An aspartate jutting from an alanine-rich helix was the most distinctive residue of this site on the hydrolase TatD from Cyanobacteriota. The site spanned that helix, a second helix and their adjoining loops, and the binder was an antibody Fv.

Target sequence: MVALVDTHVHVNFPELATDLAAVRQRWQAQGVIRLVHSCVTPDEFGTLQAIAERCPEVAIAVGLHPLSTAGFWQAAVGDRIAELAQSDRRVVAIGETGLDFYKATNQEEQIAAFTRQIEIAQALDLPLIVH

Starting binder: VH: DVQLQESGPSLVKPSQTLSLTCSVTGDSVSSGIWSWIRKFPGNRLEYMGYVSSRGKTDYNPSLKSRISITRDTSKNQYYLDLNSVTTEDTATYYCANFLLEYWGQGTLVTVSA VL: DIVLTQSPATLSVTPGNSVSLSCRASQSIYDGLHWYQQKSHESPRLLIKYASTRESGIPSRFRGRGRGTRFRLSINSVETEDFGMYFCQQHNTFLLTFGGGTKLEIK

The predicted pose of the binder on its target:
Amino acid sequence: MVALVDTHVHVNFPELATDLAAVRQRWQAQGVIRLVHSCVTPDEFGTLQAIAERCPEVAIAVGLHPLSTAGFWQAAVGDRIAELAQSDRRVVAIGETGLDFYKATNQEEQIAAFTRQIEIAQALDLPLIVH
Amino acid sequence: DVQLQESGPSLVKPSQTLSLTCSVTGDSVSSGIWSWIRKFPGNRLEYMGYVSSRGKTDYNPSLKSRISITRDTSKNQYYLDLNSVTTEDTATYYCANFLLEYWGQGTLVTVSA
Amino acid sequence: DIVLTQSPATLSVTPGNSVSLSCRASQSIYDGLHWYQQKSHESPRLLIKYASTRESGIPSRFRGRGRGTRFRLSINSVETEDFGMYFCQQHNTFLLTFGGGTKLEIK
């Protein structure tokens, strides 16, 4: 049997909150034996922890998506990402992070957030999940 | 409650290696990022570098050829080695966590012939 | 490296009066500026994190403000226990750097 690892899953919070067993059954039926759920913002971390507690095949990436940086990025957000990544062994990556300048007006903010997440990943010796 | 304590010699001769230990209680060295900072006699503070939960390091470029930060997770300690010291390295040395919220008491190291 | 410039180098004040200390960053550090107090023979004590958030147990007479490149620490009605050194520190970008300090001393 070919084992699959899915490293680029975006969380669908409404479906996961109400139908986790159904969602899990679908990825198990597809042969997925491990997957990494990425945060779009660090506020989603607690939800991903709850999912990983119920589904041992789930690992977590914590980060701030480039499209979620506008008006959100501060140095405190970066430190929170680092703290959350250290708080749980199931965090295997920093992300989803990166740059998305298509129609963006906050390019400097995106670069600052991405640069800081790279520094955190280096400090924690974790890979990045890049947008 | 996290506590950090520096230990090591208070006097080091020029050209020798300065070696210090930080003992950590209330947290695990294996689960955090741990720093060394020093304060010179003119009240100038200098960040020296860190060692991460997985042993990764990054150093102040001004020290990069002379500095080594290591750890021993079985003793819950991490270490500073600074090679080829001069009198310019006379300072109070502190260990601290990554966010610099918890600091050791500090240990004065004098470099003198 | 991000350079933090503190001013003034020394402030002399009579207890009960209020003071303001400045820290200027060489480039934007957003809210990533922190304030420490260090008294003689003690370790630095975190007062204010992220420009304006008081650390737990810090008296309300300490207030921080600023964002970007210009930051201030205010101490309303200075008490005798407040004399000592004050440092700003940035954690927005590695390498972490400190300001040169302001000495608060009795007038």

Every structure and every effect on binding described here came from computation, not from experiment. Binder residues carry H: for the heavy chain or L: for the light chain, and target residues have no prefix. Numbering is sequential along each chain.

## Round 1: L:N92S

L:N92, in CDR-L3, only brushed A75, R116 and E119. After L:N92S, the binder was predicted to hold the target far more loosely than its parent, the starting design, which was kept. The variant could not be placed reliably. Serine may have been too short for this position, though such faint contacts did not explain so large a loss.

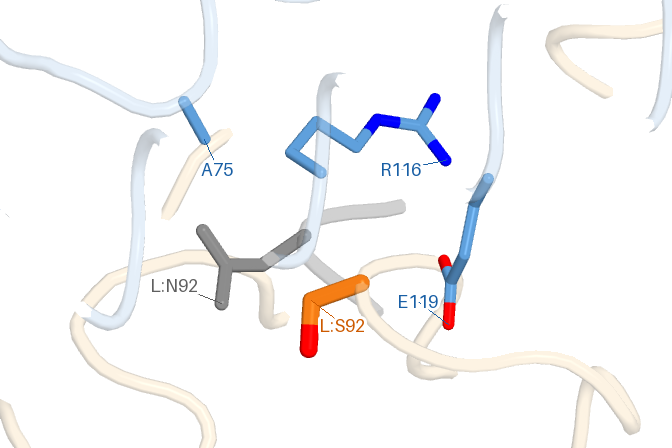
L:N92S beside A75, R116 and E119, with the old side chain in gray, the new one in orange and target residues in blue. Here and below, any dashes link polar atoms that lie close in one sampled model; the text goes by what most predictions agree on, which may be fewer bonds.

## Round 2: L:D31V

L:D31, in CDR-L1, lay against Q74 and hydrogen-bonded to the backbone of A75. The L:D31V variant showed greatly reduced predicted binding and was dropped. No dependable binding geometry emerged. Aspartate can accept hydrogen bonds from exposed backbone amides at the start of a helix, and valine's inability to do so was a likely cause.

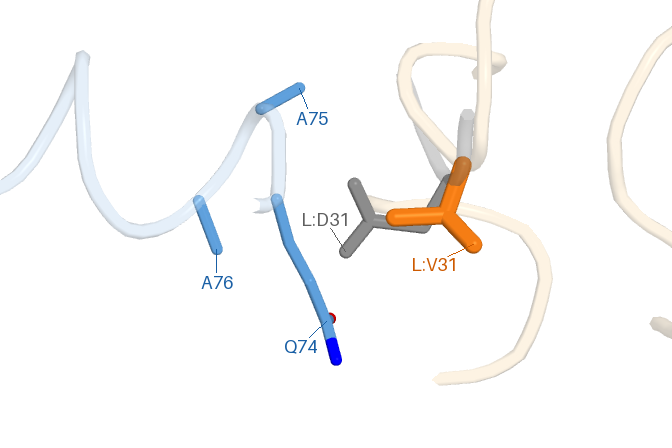
L:D31V laid onto the parent's pose, with Q74, A75 and A76.

## Round 3: H:Y50A

The ring of H:Y50, in CDR-H2, rested on A123. H:Y50A was predicted to improve binding, and the variant became the parent. The alanine made no lasting contact, and H:S52 lost its hydrogen bond to the A123 backbone, but H:F98 in CDR-H3 now met E83. Removing the ring may have let the heavy chain settle differently in this background.

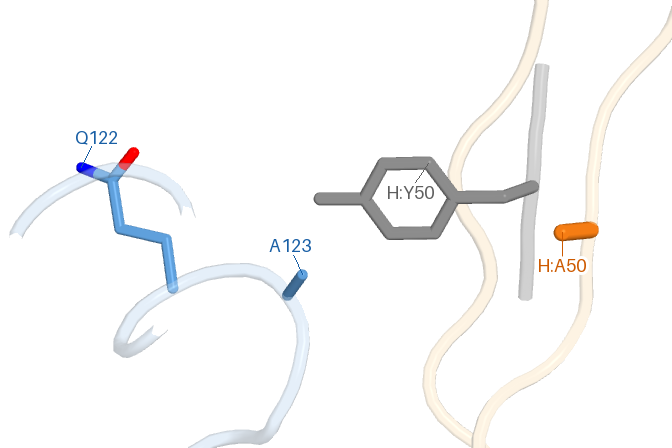
H:Y50A with Q122 and A123.

## Round 4: L:H91R

In the new parent, L:H91 of CDR-L3 only grazed D79 and R116. The binder bearing L:H91R was expected to stick better than the parent and replaced it. The arginine formed a salt bridge with D79, suggesting that its reach and positive charge suited this exposed carboxylate. Elsewhere, H:R54 gained hydrogen bonds to the backbones of A85 and D88 while leaving L126, L:F94 reached I120, and L:N92 lost contact with A75.

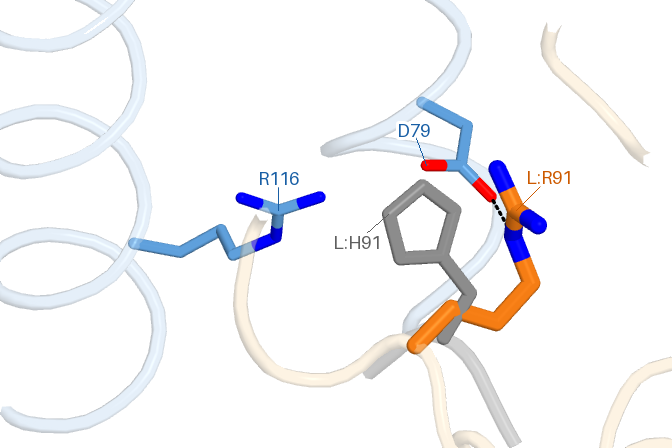
L:H91R with D79 and R116.

## Round 5: H:A50Y + H:S52A + L:T53E + L:N92Q

Neither H:A50 nor L:T53, in CDR-L2, had a stable target contact. H:S52 skimmed Q86 and L124, and L:N92 skimmed R116 and E119. The predicted change in binding for H:A50Y + H:S52A + L:T53E + L:N92Q was an increase, and all four mutations were carried forward.

The restored tyrosine now hydrogen-bonded to the backbone of A123, and the backbone of L:Q92 bonded to R116. H:A52 kept the serine's faint contacts, while L:E53 stayed unengaged. The new hydrogen bonds plausibly helped, but no single mutation could be credited.

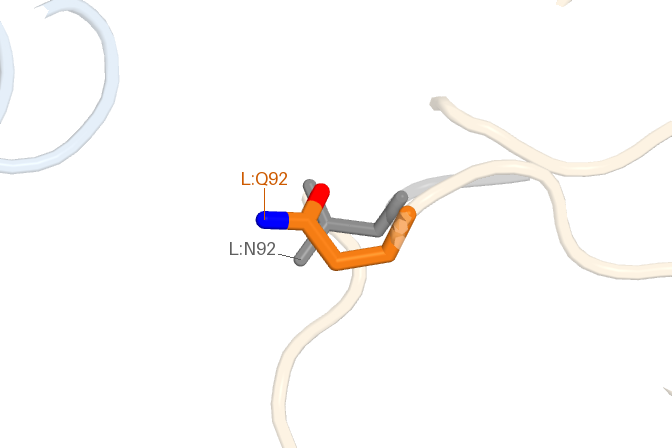
The L:N92Q mutation, with no target residue near enough to be drawn.

## Round 6: L:Y50L

L:Y50, in CDR-L2, covered A75, A76 and D79 and hydrogen-bonded to D79. After L:Y50L, the modelled grip on the target was far looser, so the parent stayed. The variant had no trustworthy placement. Leucine probably could not replace a flat ring lying over small alanines or a hydroxyl that paired with the aspartate.

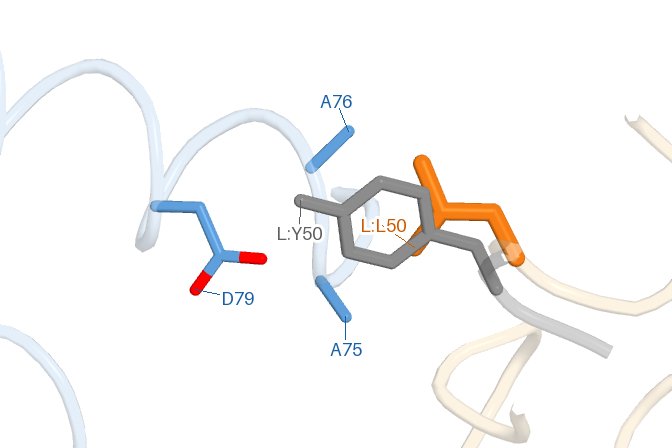
L:Y50L with A75, A76 and D79.

## Round 7: H:S53A + H:F98V + H:L99A + L:Y30Q

H:S53, in CDR-H2, lay against Q86 and bonded to it through both backbone and side chain. In CDR-H3, H:F98 and H:L99 pressed on D79 and E83, with H:F98 also reaching A82. L:Y30, in CDR-L1, touched A112. The H:S53A + H:F98V + H:L99A + L:Y30Q variant showed sharply reduced computed binding and was discarded.

Its contacts could not be assigned with confidence. Shrinking neighboring CDR-H3 side chains may have stripped packing from the D79 helix, but this round did not separate the mutations.

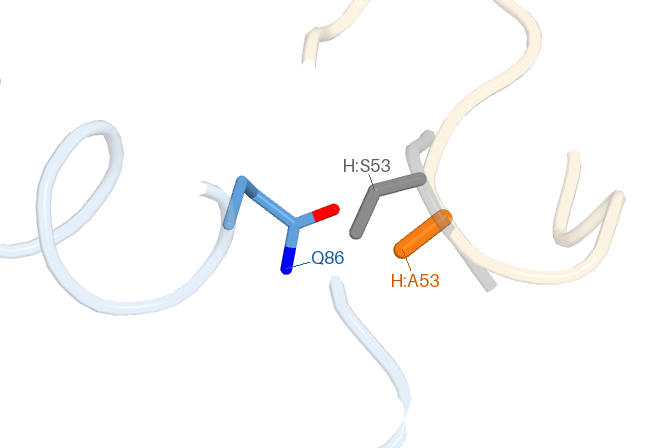
H:S53A near Q86, with the variant laid onto the parent's pose.

## Round 8: H:A52M + H:S53L + L:Y50R + L:R91S

H:A52 lightly touched Q86 and L124, and H:S53 bonded to Q86. L:Y50 covered A75 and A76 and bonded to D79, while L:R91 held its salt bridge with D79 and a backbone hydrogen bond to R116. H:A52M + H:S53L + L:Y50R + L:R91S was predicted to impair binding severely, leaving the parent in place.

No convincing complex was obtained. Losing the established partners of D79 was a plausible cause, which an arginine at L:50 apparently did not offset. The added bulk in CDR-H2 could also have contributed.

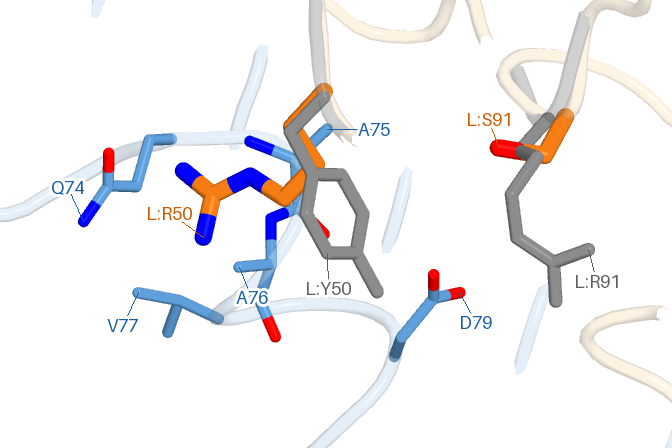
L:Y50R + L:R91S laid onto the parent's pose, with Q74, A75, A76, V77 and D79.

## Round 9: H:S53A

H:S53, whose hydroxyl and backbone both bonded to Q86, was now mutated alone. The binder bearing H:S53A was predicted to stick about as well as the parent, which was retained. Alanine kept the backbone bond and the packing against Q86, so the hydroxyl appeared dispensable. The loss in round 7 therefore probably arose from the other mutations or from their combination with this one.

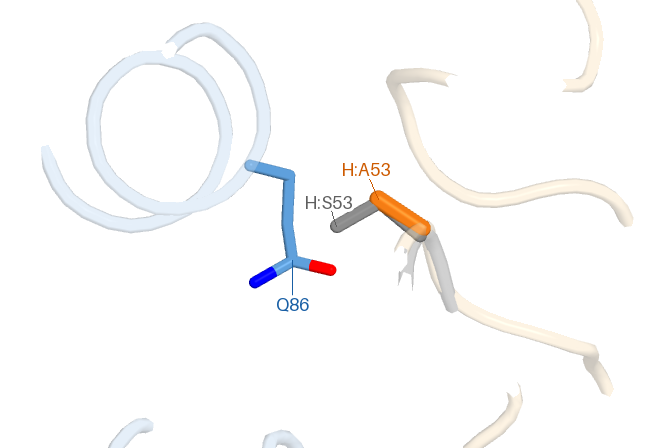
H:S53A with Q86.

## Round 10: H:R54M

H:R54, in CDR-H2, hydrogen-bonded to the backbones of A85, D88 and V91. For H:R54M, the computed effect on binding was a decrease, and the mutation was not kept. Methionine lay against D125 instead, H:K56 gained a salt bridge with D125, and L:Y50 lost its packing on A75. Arginine's hydrogen-bond donors likely suited the carbonyls where the helix gave way to a loop, and methionine's side chain had none to offer.

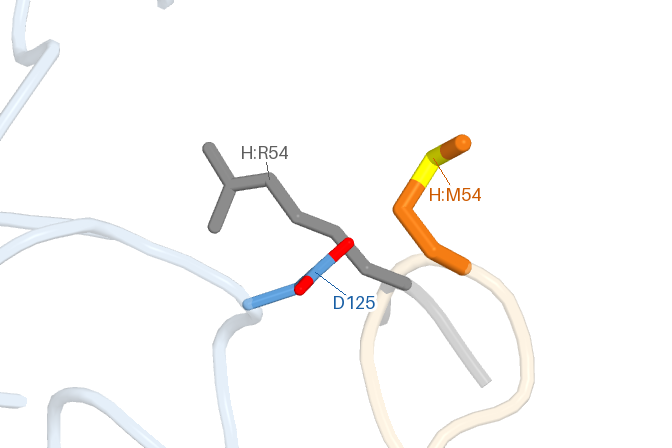
H:R54M near D125, with the parent laid onto the variant's pose.

## Round 11: H:S31L + H:G32Q + H:S53H + H:K56R

In CDR-H1, H:S31 grazed Q86 and S87, and H:G32 grazed Q86. In CDR-H2, H:S53 bonded to Q86, and H:K56 lay along A123, L124 and D125. After H:S31L + H:G32Q + H:S53H + H:K56R, the binder was expected to hold on more loosely, and the parent remained.

The larger CDR-H1 residues still only brushed Q86. H:H53 left Q86, packing against L124 and bonding to the backbones of A123 and L124. H:R56 bonded to the Q122 backbone and formed a salt bridge with D125. H:A52 gained contact with A123, while H:F98 lost D79. The new contacts may have come at the cost of a better fit around Q86 and D79.

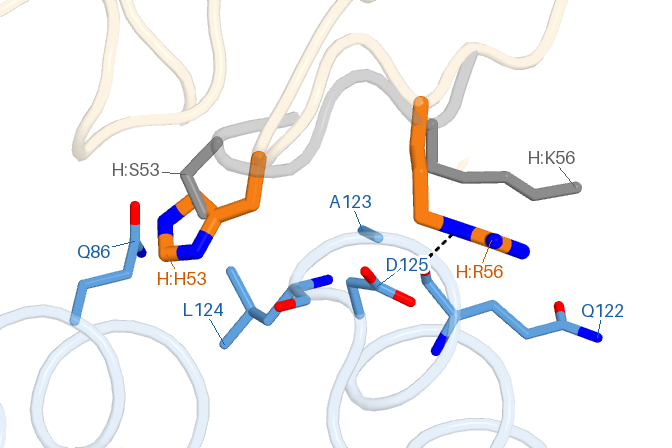
H:K56R + H:S53H with Q86, Q122, A123, L124 and D125, the parent laid onto the variant's pose.

## Round 12: L:F94M

L:F94, in CDR-L3, nestled against R116, E119, I120 and A123, and its backbone bonded to E119. The L:F94M variant showed essentially unchanged predicted binding and was not adopted. Methionine kept the backbone bond and the contacts with E119 and A123, trading R116 and I120 for A82. A flexible hydrophobic side chain seemed to fill this space about as well as a ring.

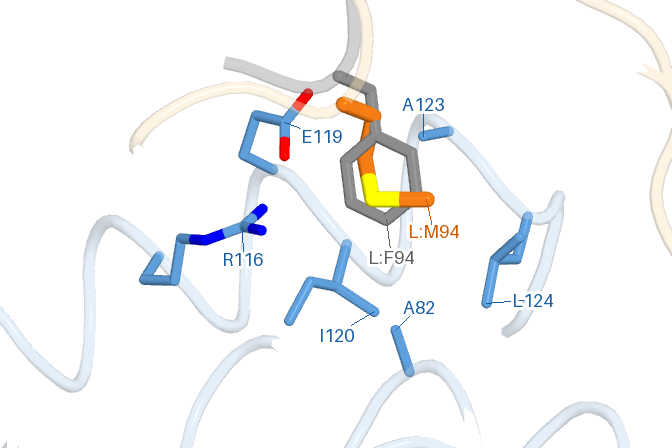
L:F94M with A82, R116, E119, I120, A123 and L124.

## Round 13: H:Y50F + H:L99V + L:Y30L + L:Y50S

H:Y50 bonded to the A123 backbone, H:L99 touched D79 and E83, and L:Y30 touched A112. L:Y50 covered A75, A76 and D79 and bonded to the last. H:Y50F + H:L99V + L:Y30L + L:Y50S was computed to impair binding, so the parent was kept.

H:F50 rested on A123 and L124 without the hydrogen bond, H:V99 reached only D79, and L:L30 met E108 and A112. L:S50 merely skimmed A76, and H:I33 shifted from L124 to A82. Reduced coverage of the D79 helix was a likely cause, although the contacts did not explain why this set fared less badly than L:Y50L alone.

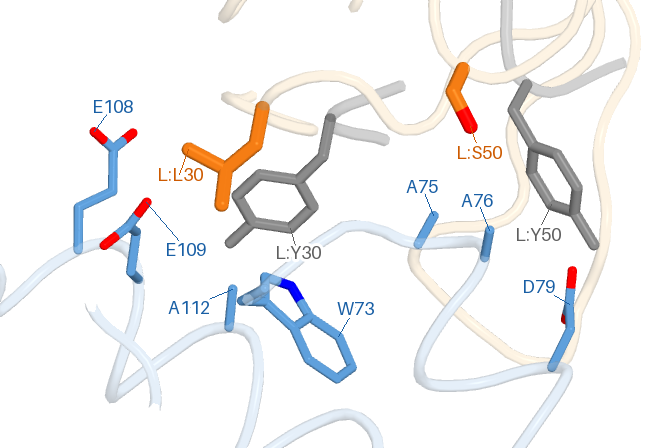
L:Y30L + L:Y50S with W73, A75, A76, D79, E108, E109 and A112.

## Round 14: H:K56R

H:K56, lying along A123, L124 and D125, was this time changed by itself. The binder bearing H:K56R was modelled to stick about as well as the parent, which stayed. Arginine touched L124 and D125 and bonded to the A123 backbone, without the salt bridge of round 11. Either long, basic side chain seemed acceptable, so this mutation alone was unlikely to explain that round's loss.

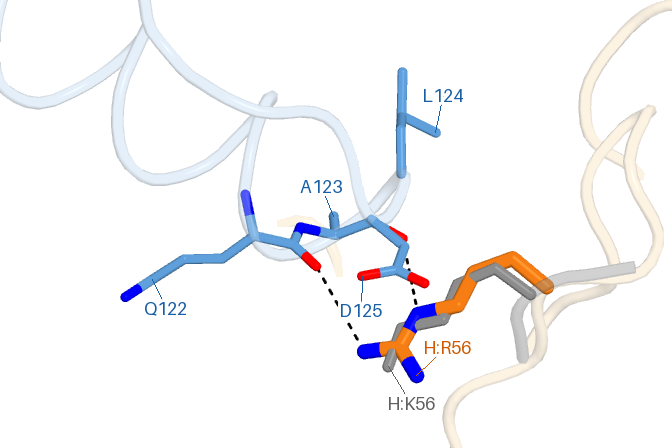
H:K56R with Q122, A123, L124 and D125.

## The final design and what the target wanted

The best design came from round 5 and differed from the start by H:S52A + L:T53E + L:H91R + L:N92Q, with H:50 back to tyrosine. Its predicted binding was far better than the starting design's, and its interface was modelled with moderate confidence.

Final binder: VH: DVQLQESGPSLVKPSQTLSLTCSVTGDSVSSGIWSWIRKFPGNRLEYMGYVASRGKTDYNPSLKSRISITRDTSKNQYYLDLNSVTTEDTATYYCANFLLEYWGQGTLVTVSA VL: DIVLTQSPATLSVTPGNSVSLSCRASQSIYDGLHWYQQKSHESPRLLIKYASERESGIPSRFRGRGRGTRFRLSINSVETEDFGMYFCQQRQTFLLTFGGGTKLEIK

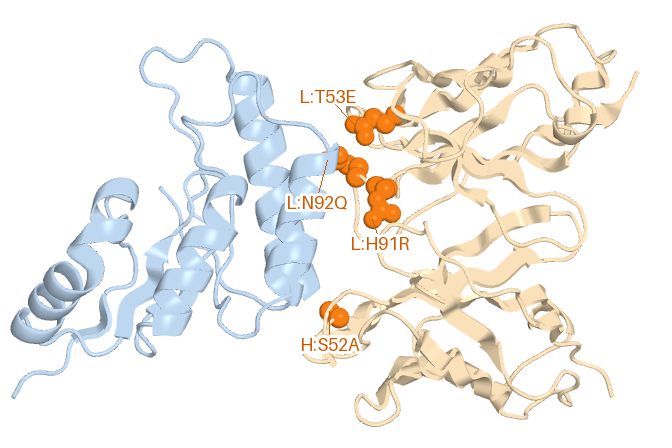
The whole final complex, with the target in pale blue, the binder in pale orange and side chains that differ from the start as orange spheres.

The predictions favored a binder built around D79, with arginine at L:91 for a salt bridge and tyrosine at L:50 for a hydrogen bond and cover over the nearby alanines. Large hydrophobic residues at H:98 and H:99 packed against the same helix, though they were changed only in combinations. The predictions also favored side chains that bonded to the target's backbone: aspartate at L:31 for A75, and arginine at H:54 for A85, D88 and V91.

Along the second helix, the favored design had tyrosine at H:50 and glutamine at L:92, neither shown to help by itself; alanine had even been preferred at H:50 in the starting background. There was latitude for phenylalanine or methionine at L:94, lysine or arginine at H:56 and, facing Q86, serine or alanine at H:53.

The predictions argued against aliphatic replacements at L:31, L:50 and H:54, and against serine at L:92. Less conclusively, they disfavored combinations that shrank the CDR-H3 side chains or put bulk at H:53. Neither variant that gained a salt bridge to D125 made up for what it lost elsewhere.